The target is a MazG nucleotide pyrophosphohydrolase domain protein from Alphaproteobacteria: MTLKALLHAVRAVSNIYAKRFNITRDELWYLAKLQEELGELTAAHLKASRRGRSGTSTAQELHTQKEDEAADLLAHLLLYADQNDLDLEEAIRRKWMQYLPA

The starting binder is an antibody Fv: VH: QVQLQQSGPRLVRPSQTLSLTCAISGDSVSRRSVEWSWIRQSPSRGLEWLGRTYKKSRWYNDYAVSVKSRITVNPDTSRNQFTLQLNSVTPEDTALYYCARFQDDEYESYFEYWGQGTLVTVSS VL: QSALTQPASVSGSPGQSITISCTGTSSDSEFLIPVSWYQQHPDKAPKVLLYDASQRPSGVSSRFSGSKSGNTASLTISGLQAEDQADYHCSSIDESDNVVFGGGTKLTVL

A model of the two together, with the target as the first chain:
Amino acid sequence: MTLKALLHAVRAVSNIYAKRFNITRDELWYLAKLQEELGELTAAHLKASRRGRSGTSTAQELHTQKEDEAADLLAHLLLYADQNDLDLEEAIRRKWMQYLPA
Amino acid sequence: QVQLQQSGPRLVRPSQTLSLTCAISGDSVSRRSVEWSWIRQSPSRGLEWLGRTYKKSRWYNDYAVSVKSRITVNPDTSRNQFTLQLNSVTPEDTALYYCARFQDDEYESYFEYWGQGTLVTVSS
Amino acid sequence: QSALTQPASVSGSPGQSITISCTGTSSDSEFLIPVSWYQQHPDKAPKVLLYDASQRPSGVSSRFSGSKSGNTASLTISGLQAEDQADYHCSSIDESDNVVFGGGTKLTVL
Repeated sequence: MTLKALLHAVRAVSNIYAKRFNITRDELWYLAKLQEELGELTAAHLKASRRGRSGTSTAQELHTQKEDEAADLLAHLLLYADQNDLDLEEAIRRKWMQYLPA
Repeated sequence: QVQLQQSGPRLVRPSQTLSLTCAISGDSVSRRSVEWSWIRQSPSRGLEWLGRTYKKSRWYNDYAVSVKSRITVNPDTSRNQFTLQLNSVTPEDTALYYCARFQDDEYESYFEYWGQGTLVTVSS
Repeated sequence: QSALTQPASVSGSPGQSITISCTGTSSDSEFLIPVSWYQQHPDKAPKVLLYDASQRPSGVSSRFSGSKSGNTASLTISGLQAEDQADYHCSSIDESDNVVFGGGTKLTVL
């Protein structure tokens, strides 16, 4: 699955969600969702490392929660990039992949 | 208003290269929120997407697996058009060829504008 | 051989409702996302009826509606009219973001 195909799936879900809950997705909304999802990933990480409340969750459930929050952050990053016309694949090629062996 | 005008030969011999052009008016081939595709249609296979070109920070191309080894789709920004080249054609490449613009933004994803169609026959 | 399966033909009488299905392959573990529908009259290019499974572009009659459940999308035409006699195509995106079309459905009115 390519980043472009993943973006299309995430965007379709985001459209359904915004319509269902009457959400206006303006420029600030996309940025704010990145902050929110990063905070949720941080909380999930702390629970899994026993630095936060773990309650009745099993180790597998805590790992799954961490996976889910990381996926949410990635999904919202793709939406942010789409909204701001950012080419993440090329940016990674330009900035990171220049250090790969020829 | 956006219009797509196709041109190119209607008869191509087997093993030759099929070349078609799609001229764009009312829009730019470099528009970043859209993609430019070639689609063909035959009675036996229906509509078949062949490939596209589109501009982000650079030009990208994607091609259908069935033709990937033989196809090239190129933009021409100076003439505001894009082209199809399909190498090594056989009679199975006989079809009605369309160019089309795909709208791909956060609200709409579909082929909104189509060329008039060009029936290409591959025969000796 | 299409990744999307449509019935070859359907028919209905004026005033009836008809439904055309579009089903992804059984190997598809993900949703049909996005799904669009096109109407094509003889000797004309396709024209979009629905995008994102159920959304109508401006100018498309509310008689055309759509839904999706699992790997099957449906186009419903209510209040069937003679002008609805045409070919209907569904379209989606595969895992590589390549466009795919269904095999098409010929609708006969009356």

The site includes a helix carrying Lys4, His8, Arg11 and Asn15, and an acidic stretch around Asp85, Asp87 and Glu90. CDR-H3 and the light chain meet the helix, while CDR-H1 and CDR-H2 reach the acidic stretch and Lys4. Binder residues are prefixed H: (heavy) or L: (light), target residues have no prefix, and numbering is sequential along each chain. All structures and binding changes here come from computation, not experiment. Each step modifies the working design, the best so far.

In step 1, the predicted interaction between the target and the H:Arg32→Tyr/H:Tyr54→Asn variant suffers. H:Arg32 originally forms a salt bridge with Asp85, and H:Tyr54 rests against Lys4. The variant cannot be placed reliably, but losing that charge and ring plausibly weakens both contacts. The starting design stays.

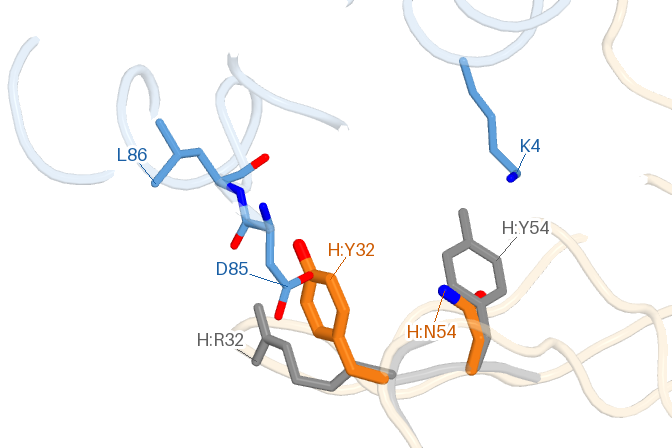
H:Arg32→Tyr/H:Tyr54→Asn is overlaid on the earlier pose, with old side chains gray, new ones orange, and target Lys4, Asp85 and Leu86 blue. In every panel, a dashed line is a polar contact in that particular model; the discussion ignores those that don't recur across predictions.

Taken as a pair, H:Ser33→Lys/L:Gln55→Glu in step 2 appears to favor binding in the model. H:Ser33 has no stable partner, whereas lysine reaches both the carboxylate and the backbone of Asp82. L:Gln55 only grazes Lys19, whereas glutamate forms a salt bridge with it. Either new charge pair may help, and both mutations enter the working design.

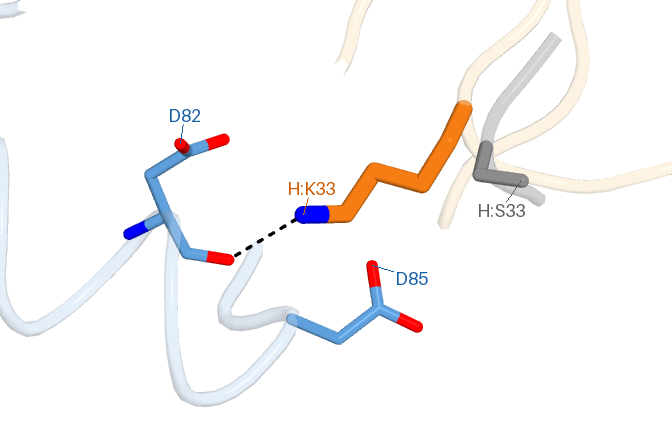
H:Ser33→Lys is shown with target Asp82 and Asp85.

Introducing H:Glu35→Ser/H:Ser57→Arg in step 3 is expected to lower binding sharply. H:Glu35 normally pairs with Lys4, and H:Ser57 hydrogen-bonds to Asp87 through both backbone and side chain. No dependable pose emerges. Arginine suits the local charge but may be too large, while serine cannot replace the salt bridge.

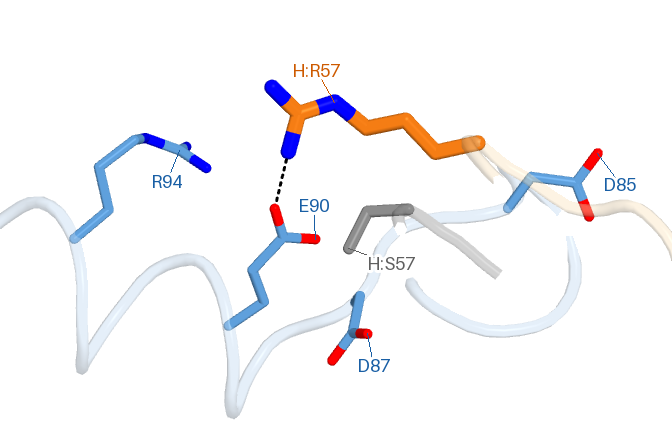
H:Ser57→Arg is shown with target Asp85, Asp87, Glu90 and Arg94.

What H:Ser57→Tyr/H:Arg58→Ser produces in step 4 is much weaker predicted binding. The mutations put a bulky ring where serine fits against Asp87 and remove the arginine that pairs with Glu90. Either could be costly, and the new geometry is uncertain.

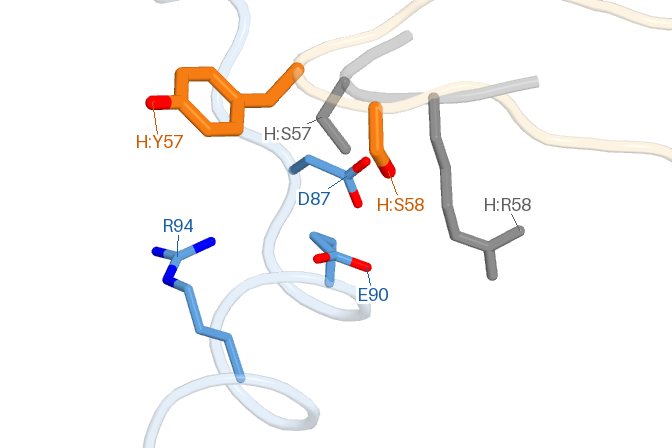
H:Ser57→Tyr/H:Arg58→Ser is shown with target Asp87, Glu90 and Arg94.

In step 5, the modelled interaction with the L:Pro34→His/L:Glu55→Tyr variant is essentially unaffected. Histidine lies more fully against His8 than proline does, while tyrosine keeps contact with Lys19 without the salt bridge. Other light-chain contacts with Met1, His8 and Ala9 disappear. Gains may offset losses, and the step 2 design stays.

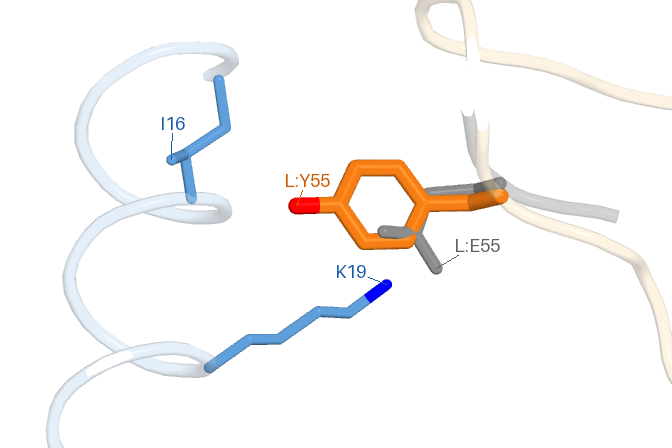
L:Glu55→Tyr is shown with target Ile16 and Lys19.

Taken together, H:Arg58→His/L:Ile33→Val in step 6 appears roughly binding-neutral in the model. Histidine trades the Glu90 salt bridge for packing, but also removes a positive charge near Arg93, which may compensate. The shorter valine leaves Ala9 and only brushes Ala12. Neither mutation is kept.

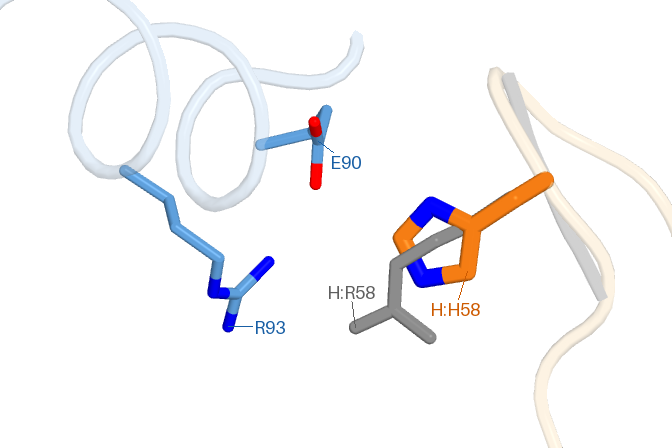
H:Arg58→His is shown with target Glu90 and Arg93.

Introducing H:Arg32→Lys/H:Asp104→Gly in step 7 is predicted to lower binding. Lysine preserves the Asp85 salt bridge. Glycine, however, gives up the aspartate's salt bridges to Lys4 and Arg11 and its hydrogen bond to His8, and neighboring backbone bonds to Arg11 and Asn15 also vanish. These losses make glycine the likelier cause, although it is not tested alone.

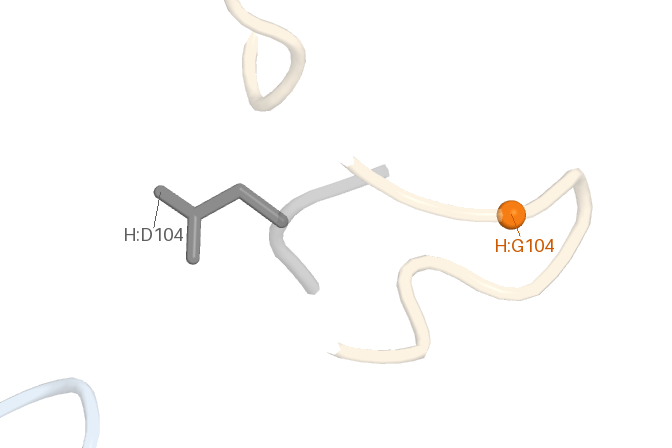
H:Asp104→Gly is shown with the old binder overlaid on the new pose.

What H:Tyr60→Arg/L:Glu55→Gln produces in step 8 is weaker computed binding. H:Tyr60 packs against Asp87 and hydrogen-bonds to it; arginine substitutes a salt bridge but approaches the like-charged Arg93. Meanwhile, glutamine surrenders the Lys19 salt bridge. The new charge pair apparently does not cover these costs.

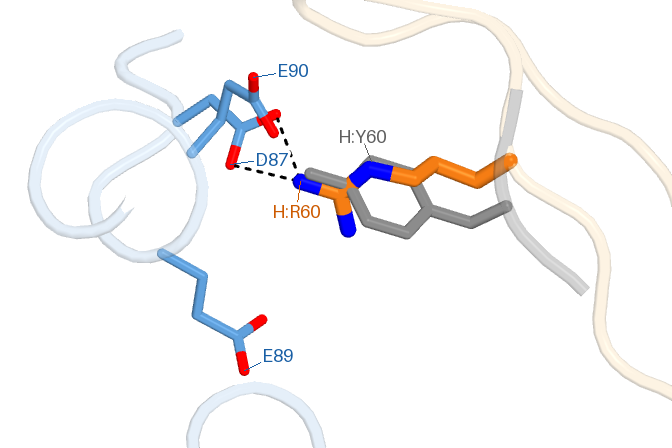
H:Tyr60→Arg is shown with target Asp87, Glu89 and Glu90.

In step 9, the predicted interaction with the H:Ser109→Phe/L:Glu95→Val variant benefits. Phenylalanine exchanges serine's hydrogen bond to Arg11 for packing against His8, a reasonable partner for an aromatic ring. Valine retains glutamate's Met1 contact and backbone bond to Thr2. Nearby, H:Glu106 gains hydrogen bonds to Tyr30 and Gln83 and escapes the like charge of Asp82, suggesting that CDR-H3 settles more favorably. Both mutations join the working design.

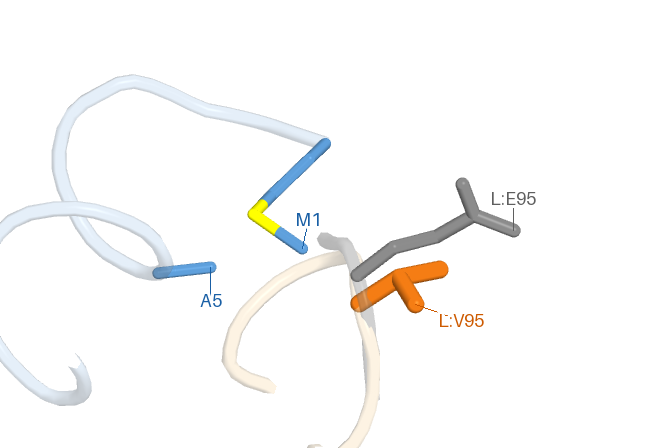
L:Glu95→Val is shown with target Met1 and Ala5.

Taken as a pair, H:Arg52→Asn/H:Asp104→Arg in step 10 appears to disfavor binding strongly in the model. Removing H:Arg52 might relieve repulsion near Lys4, but the other mutation places a positive charge where aspartate links Lys4 and Arg11. Without a trustworthy pose, repulsion there remains an inference.

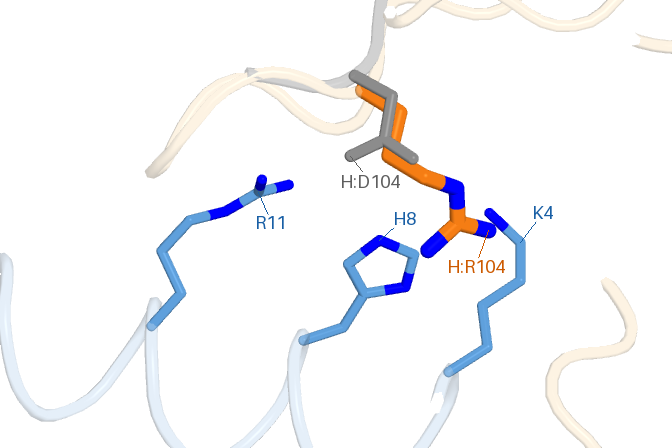
H:Asp104→Arg is overlaid on the earlier pose beside target Lys4, His8 and Arg11.

Introducing H:Arg58→Trp/H:Phe109→Tyr in step 11 is expected to lower binding. Tryptophan lies against Glu90 and Arg93 but forfeits the Glu90 salt bridge. Tyrosine keeps the His8 packing and adds a hydrogen bond, while H:Glu106 gains a salt bridge to Arg25. These contacts do not readily explain the decline.

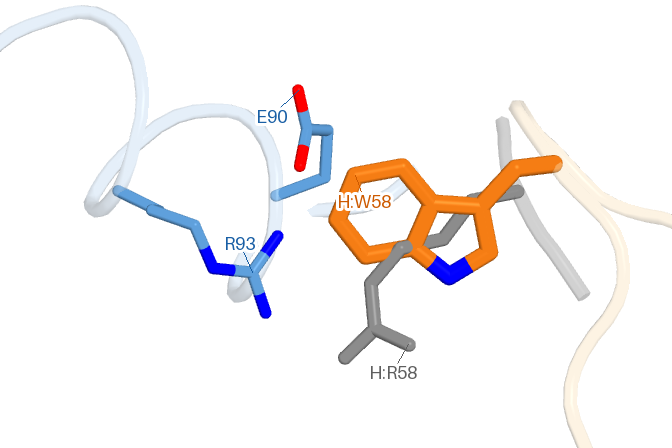
H:Arg58→Trp is shown with target Glu90 and Arg93.

What L:Ile93→Phe/L:Asp94→Pro produces in step 12 is weaker predicted binding. Phenylalanine makes less contact with His8 than isoleucine does, and proline loses a marginal contact with Ala5. L:Val95 also loses its bond to Thr2, and L:Asp97 its salt bridge to Lys4. The larger ring or the constrained proline backbone may distort CDR-L3.

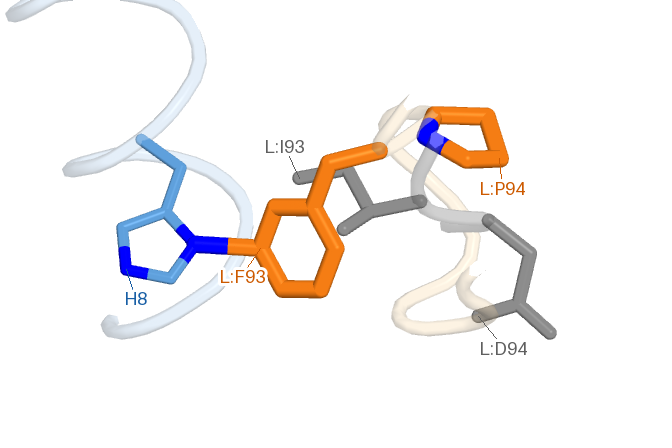
L:Ile93→Phe/L:Asp94→Pro is shown with target His8.

In step 13, the computed interaction with the H:Lys56→Gln/H:Tyr60→Arg variant suffers. Glutamine loses most of lysine's packing against Asp87. Arginine forms salt bridges with Asp87 and Glu89, replacing tyrosine's packing and hydrogen bond. Together with step 8, this hints that fit matters more than added charge here, though neither step isolates the arginine.

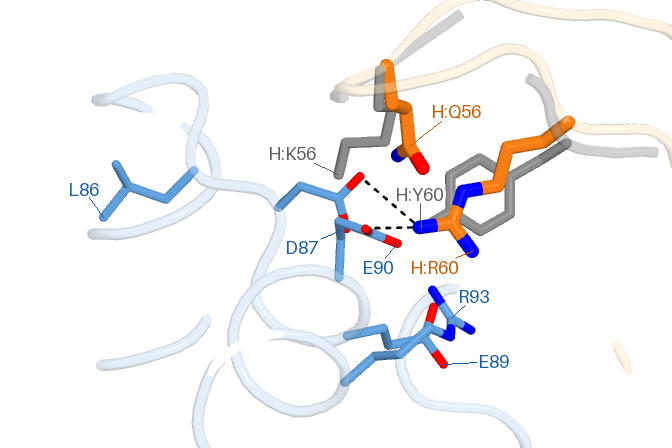
H:Lys56→Gln/H:Tyr60→Arg is shown with target Asp87, Glu89 and their neighbors.

Taken together, L:Val95→Glu/L:Ser96→Asn in step 14 appears about binding-neutral in the model. The restored glutamate keeps the Met1 contact and the Thr2 backbone bond, which needs no particular side chain. Asparagine, like serine, only skims Thr2 and Ala5. Both positions seem tolerant, and the step 9 design stays.

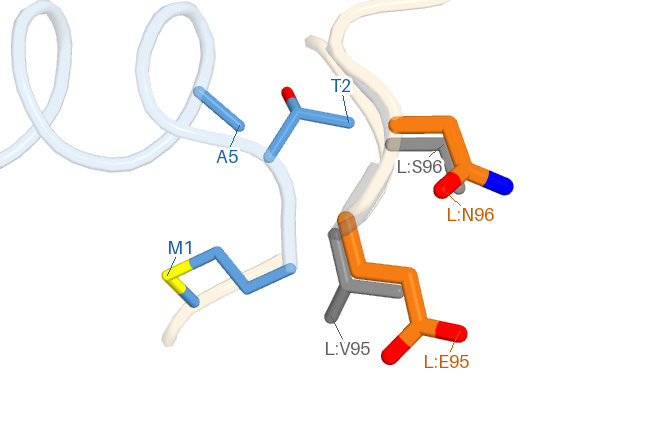
L:Val95→Glu/L:Ser96→Asn is shown with target Met1, Thr2 and Ala5.

Introducing H:Asp104→Trp/L:Asp94→Leu in step 15 is predicted to lower binding greatly. L:Asp94 scarcely reaches Ala5, whereas H:Asp104 engages Lys4, His8 and Arg11. The variant has no reliable placement, but a large neutral ring seems a poor substitute for that compact carboxylate.

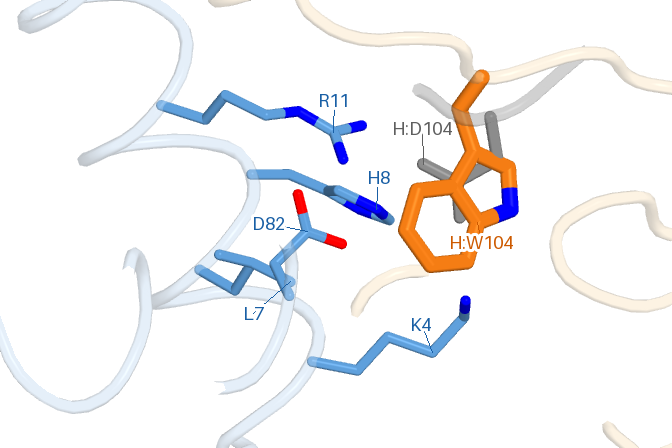
H:Asp104→Trp is overlaid on the earlier pose near target Lys4, His8 and Arg11.

What H:Ser57→His/L:Asp97→Tyr produces in step 16 is far weaker modelled binding. The serine normally bonds to Asp87, while the aspartate pairs with Lys4 and hydrogen-bonds to His8. Rings could crowd both parts of the site, although the new contacts cannot be assigned.

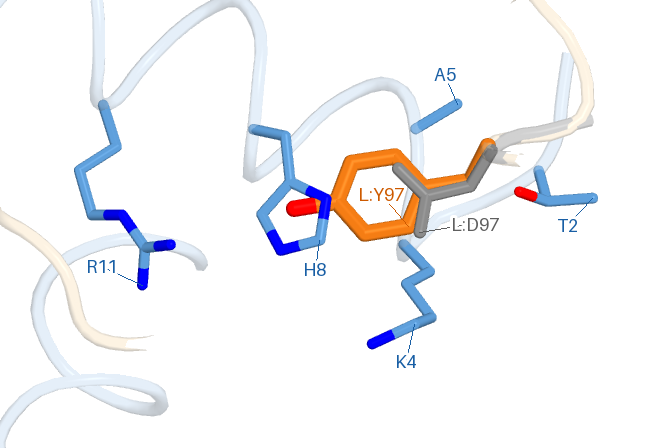
L:Asp97→Tyr is overlaid on the earlier pose near target Lys4, Ala5 and His8.

In step 17, the predicted interaction with the H:Asp104→Trp/H:Asp105→Lys variant suffers severely. The carboxylate linking Lys4 and Arg11 is again removed, and lysine replaces an aspartate at the edge of Arg11. No convincing pose results, plausibly because the loop no longer complements the helix's positive charge.

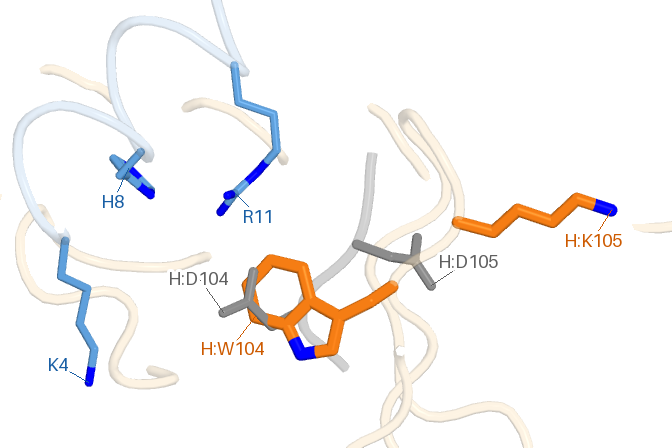
H:Asp104→Trp/H:Asp105→Lys is shown with target Lys4, His8 and Arg11.

Taken as a pair, H:Glu106→Tyr/L:Ile33→Leu in step 18 appears to favor binding in the model. Tyrosine preserves the hydrogen bonds to Asn15, Tyr30 and Gln83 and packs against Gln83 instead of Arg11. Leucine shifts a nonpolar contact from Ala9 to Ala12. H:Tyr107 now meets Asn15 and Lys19 and hydrogen-bonds to Arg25. These gains apparently outweigh losing the Asp82 salt bridge and the L:Val95 contacts, and both mutations are kept.

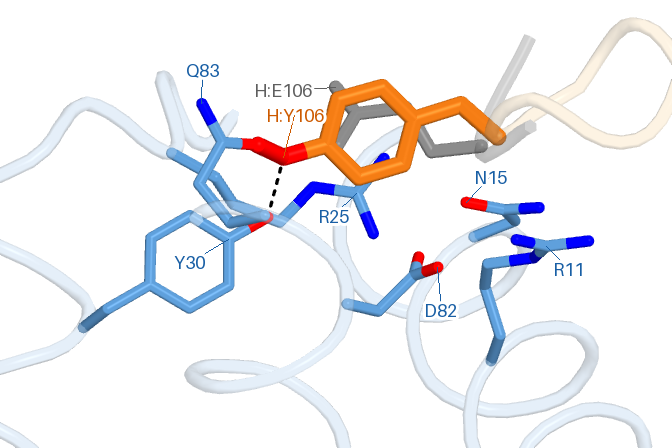
H:Glu106→Tyr is shown with target Arg11, Asn15, Arg25, Tyr30, Asp82 and Gln83.

The best design carries H:Ser33→Lys/H:Glu106→Tyr/H:Ser109→Phe and L:Ile33→Leu/L:Gln55→Glu/L:Glu95→Val. It is predicted to bind far better than the start, with moderate confidence in its modelled interface.

Its sequence is: VH: QVQLQQSGPRLVRPSQTLSLTCAISGDSVSRRKVEWSWIRQSPSRGLEWLGRTYKKSRWYNDYAVSVKSRITVNPDTSRNQFTLQLNSVTPEDTALYYCARFQDDYYEFYFEYWGQGTLVTVSS VL: QSALTQPASVSGSPGQSITISCTGTSSDSEFLLPVSWYQQHPDKAPKVLLYDASERPSGVSSRFSGSKSGNTASLTISGLQAEDQADYHCSSIDVSDNVVFGGGTKLTVL

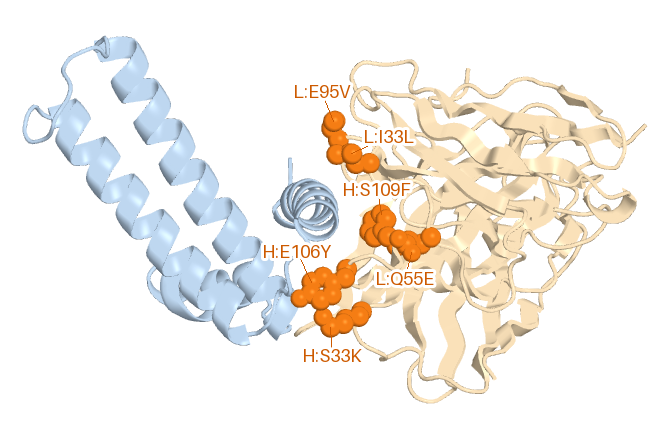
The final complex shows the target in pale blue, the binder in pale orange, and side chains that differ from the start as orange spheres.

Against this target, the predictions favor acidic side chains facing the basic helix: H:Asp104 among Lys4, His8 and Arg11, H:Glu35 at Lys4, L:Asp97 at His8, and L:Asp52 and L:Glu55 at Lys19. Around them, they favor aromatic or aliphatic packing from H:Tyr106, H:Tyr107, H:Phe109, L:Leu33 and L:Ile93. Across the acidic stretch, H:Arg32, H:Lys33 and H:Arg58 meet Asp85, Asp82 and Glu90 respectively, while the small H:Ser57 and aromatic H:Tyr60 hydrogen-bond to Asp87.

Because the mutations come in pairs, individual preferences remain inferences. H:58 appears to accept histidine, and L:95 and L:96 allow some variation. The predictions argue against removing the carboxylate at H:104, enlarging H:57, putting bulky rings or proline into CDR-L3 near His8, or trading H:Tyr60 for arginine merely to add a salt bridge.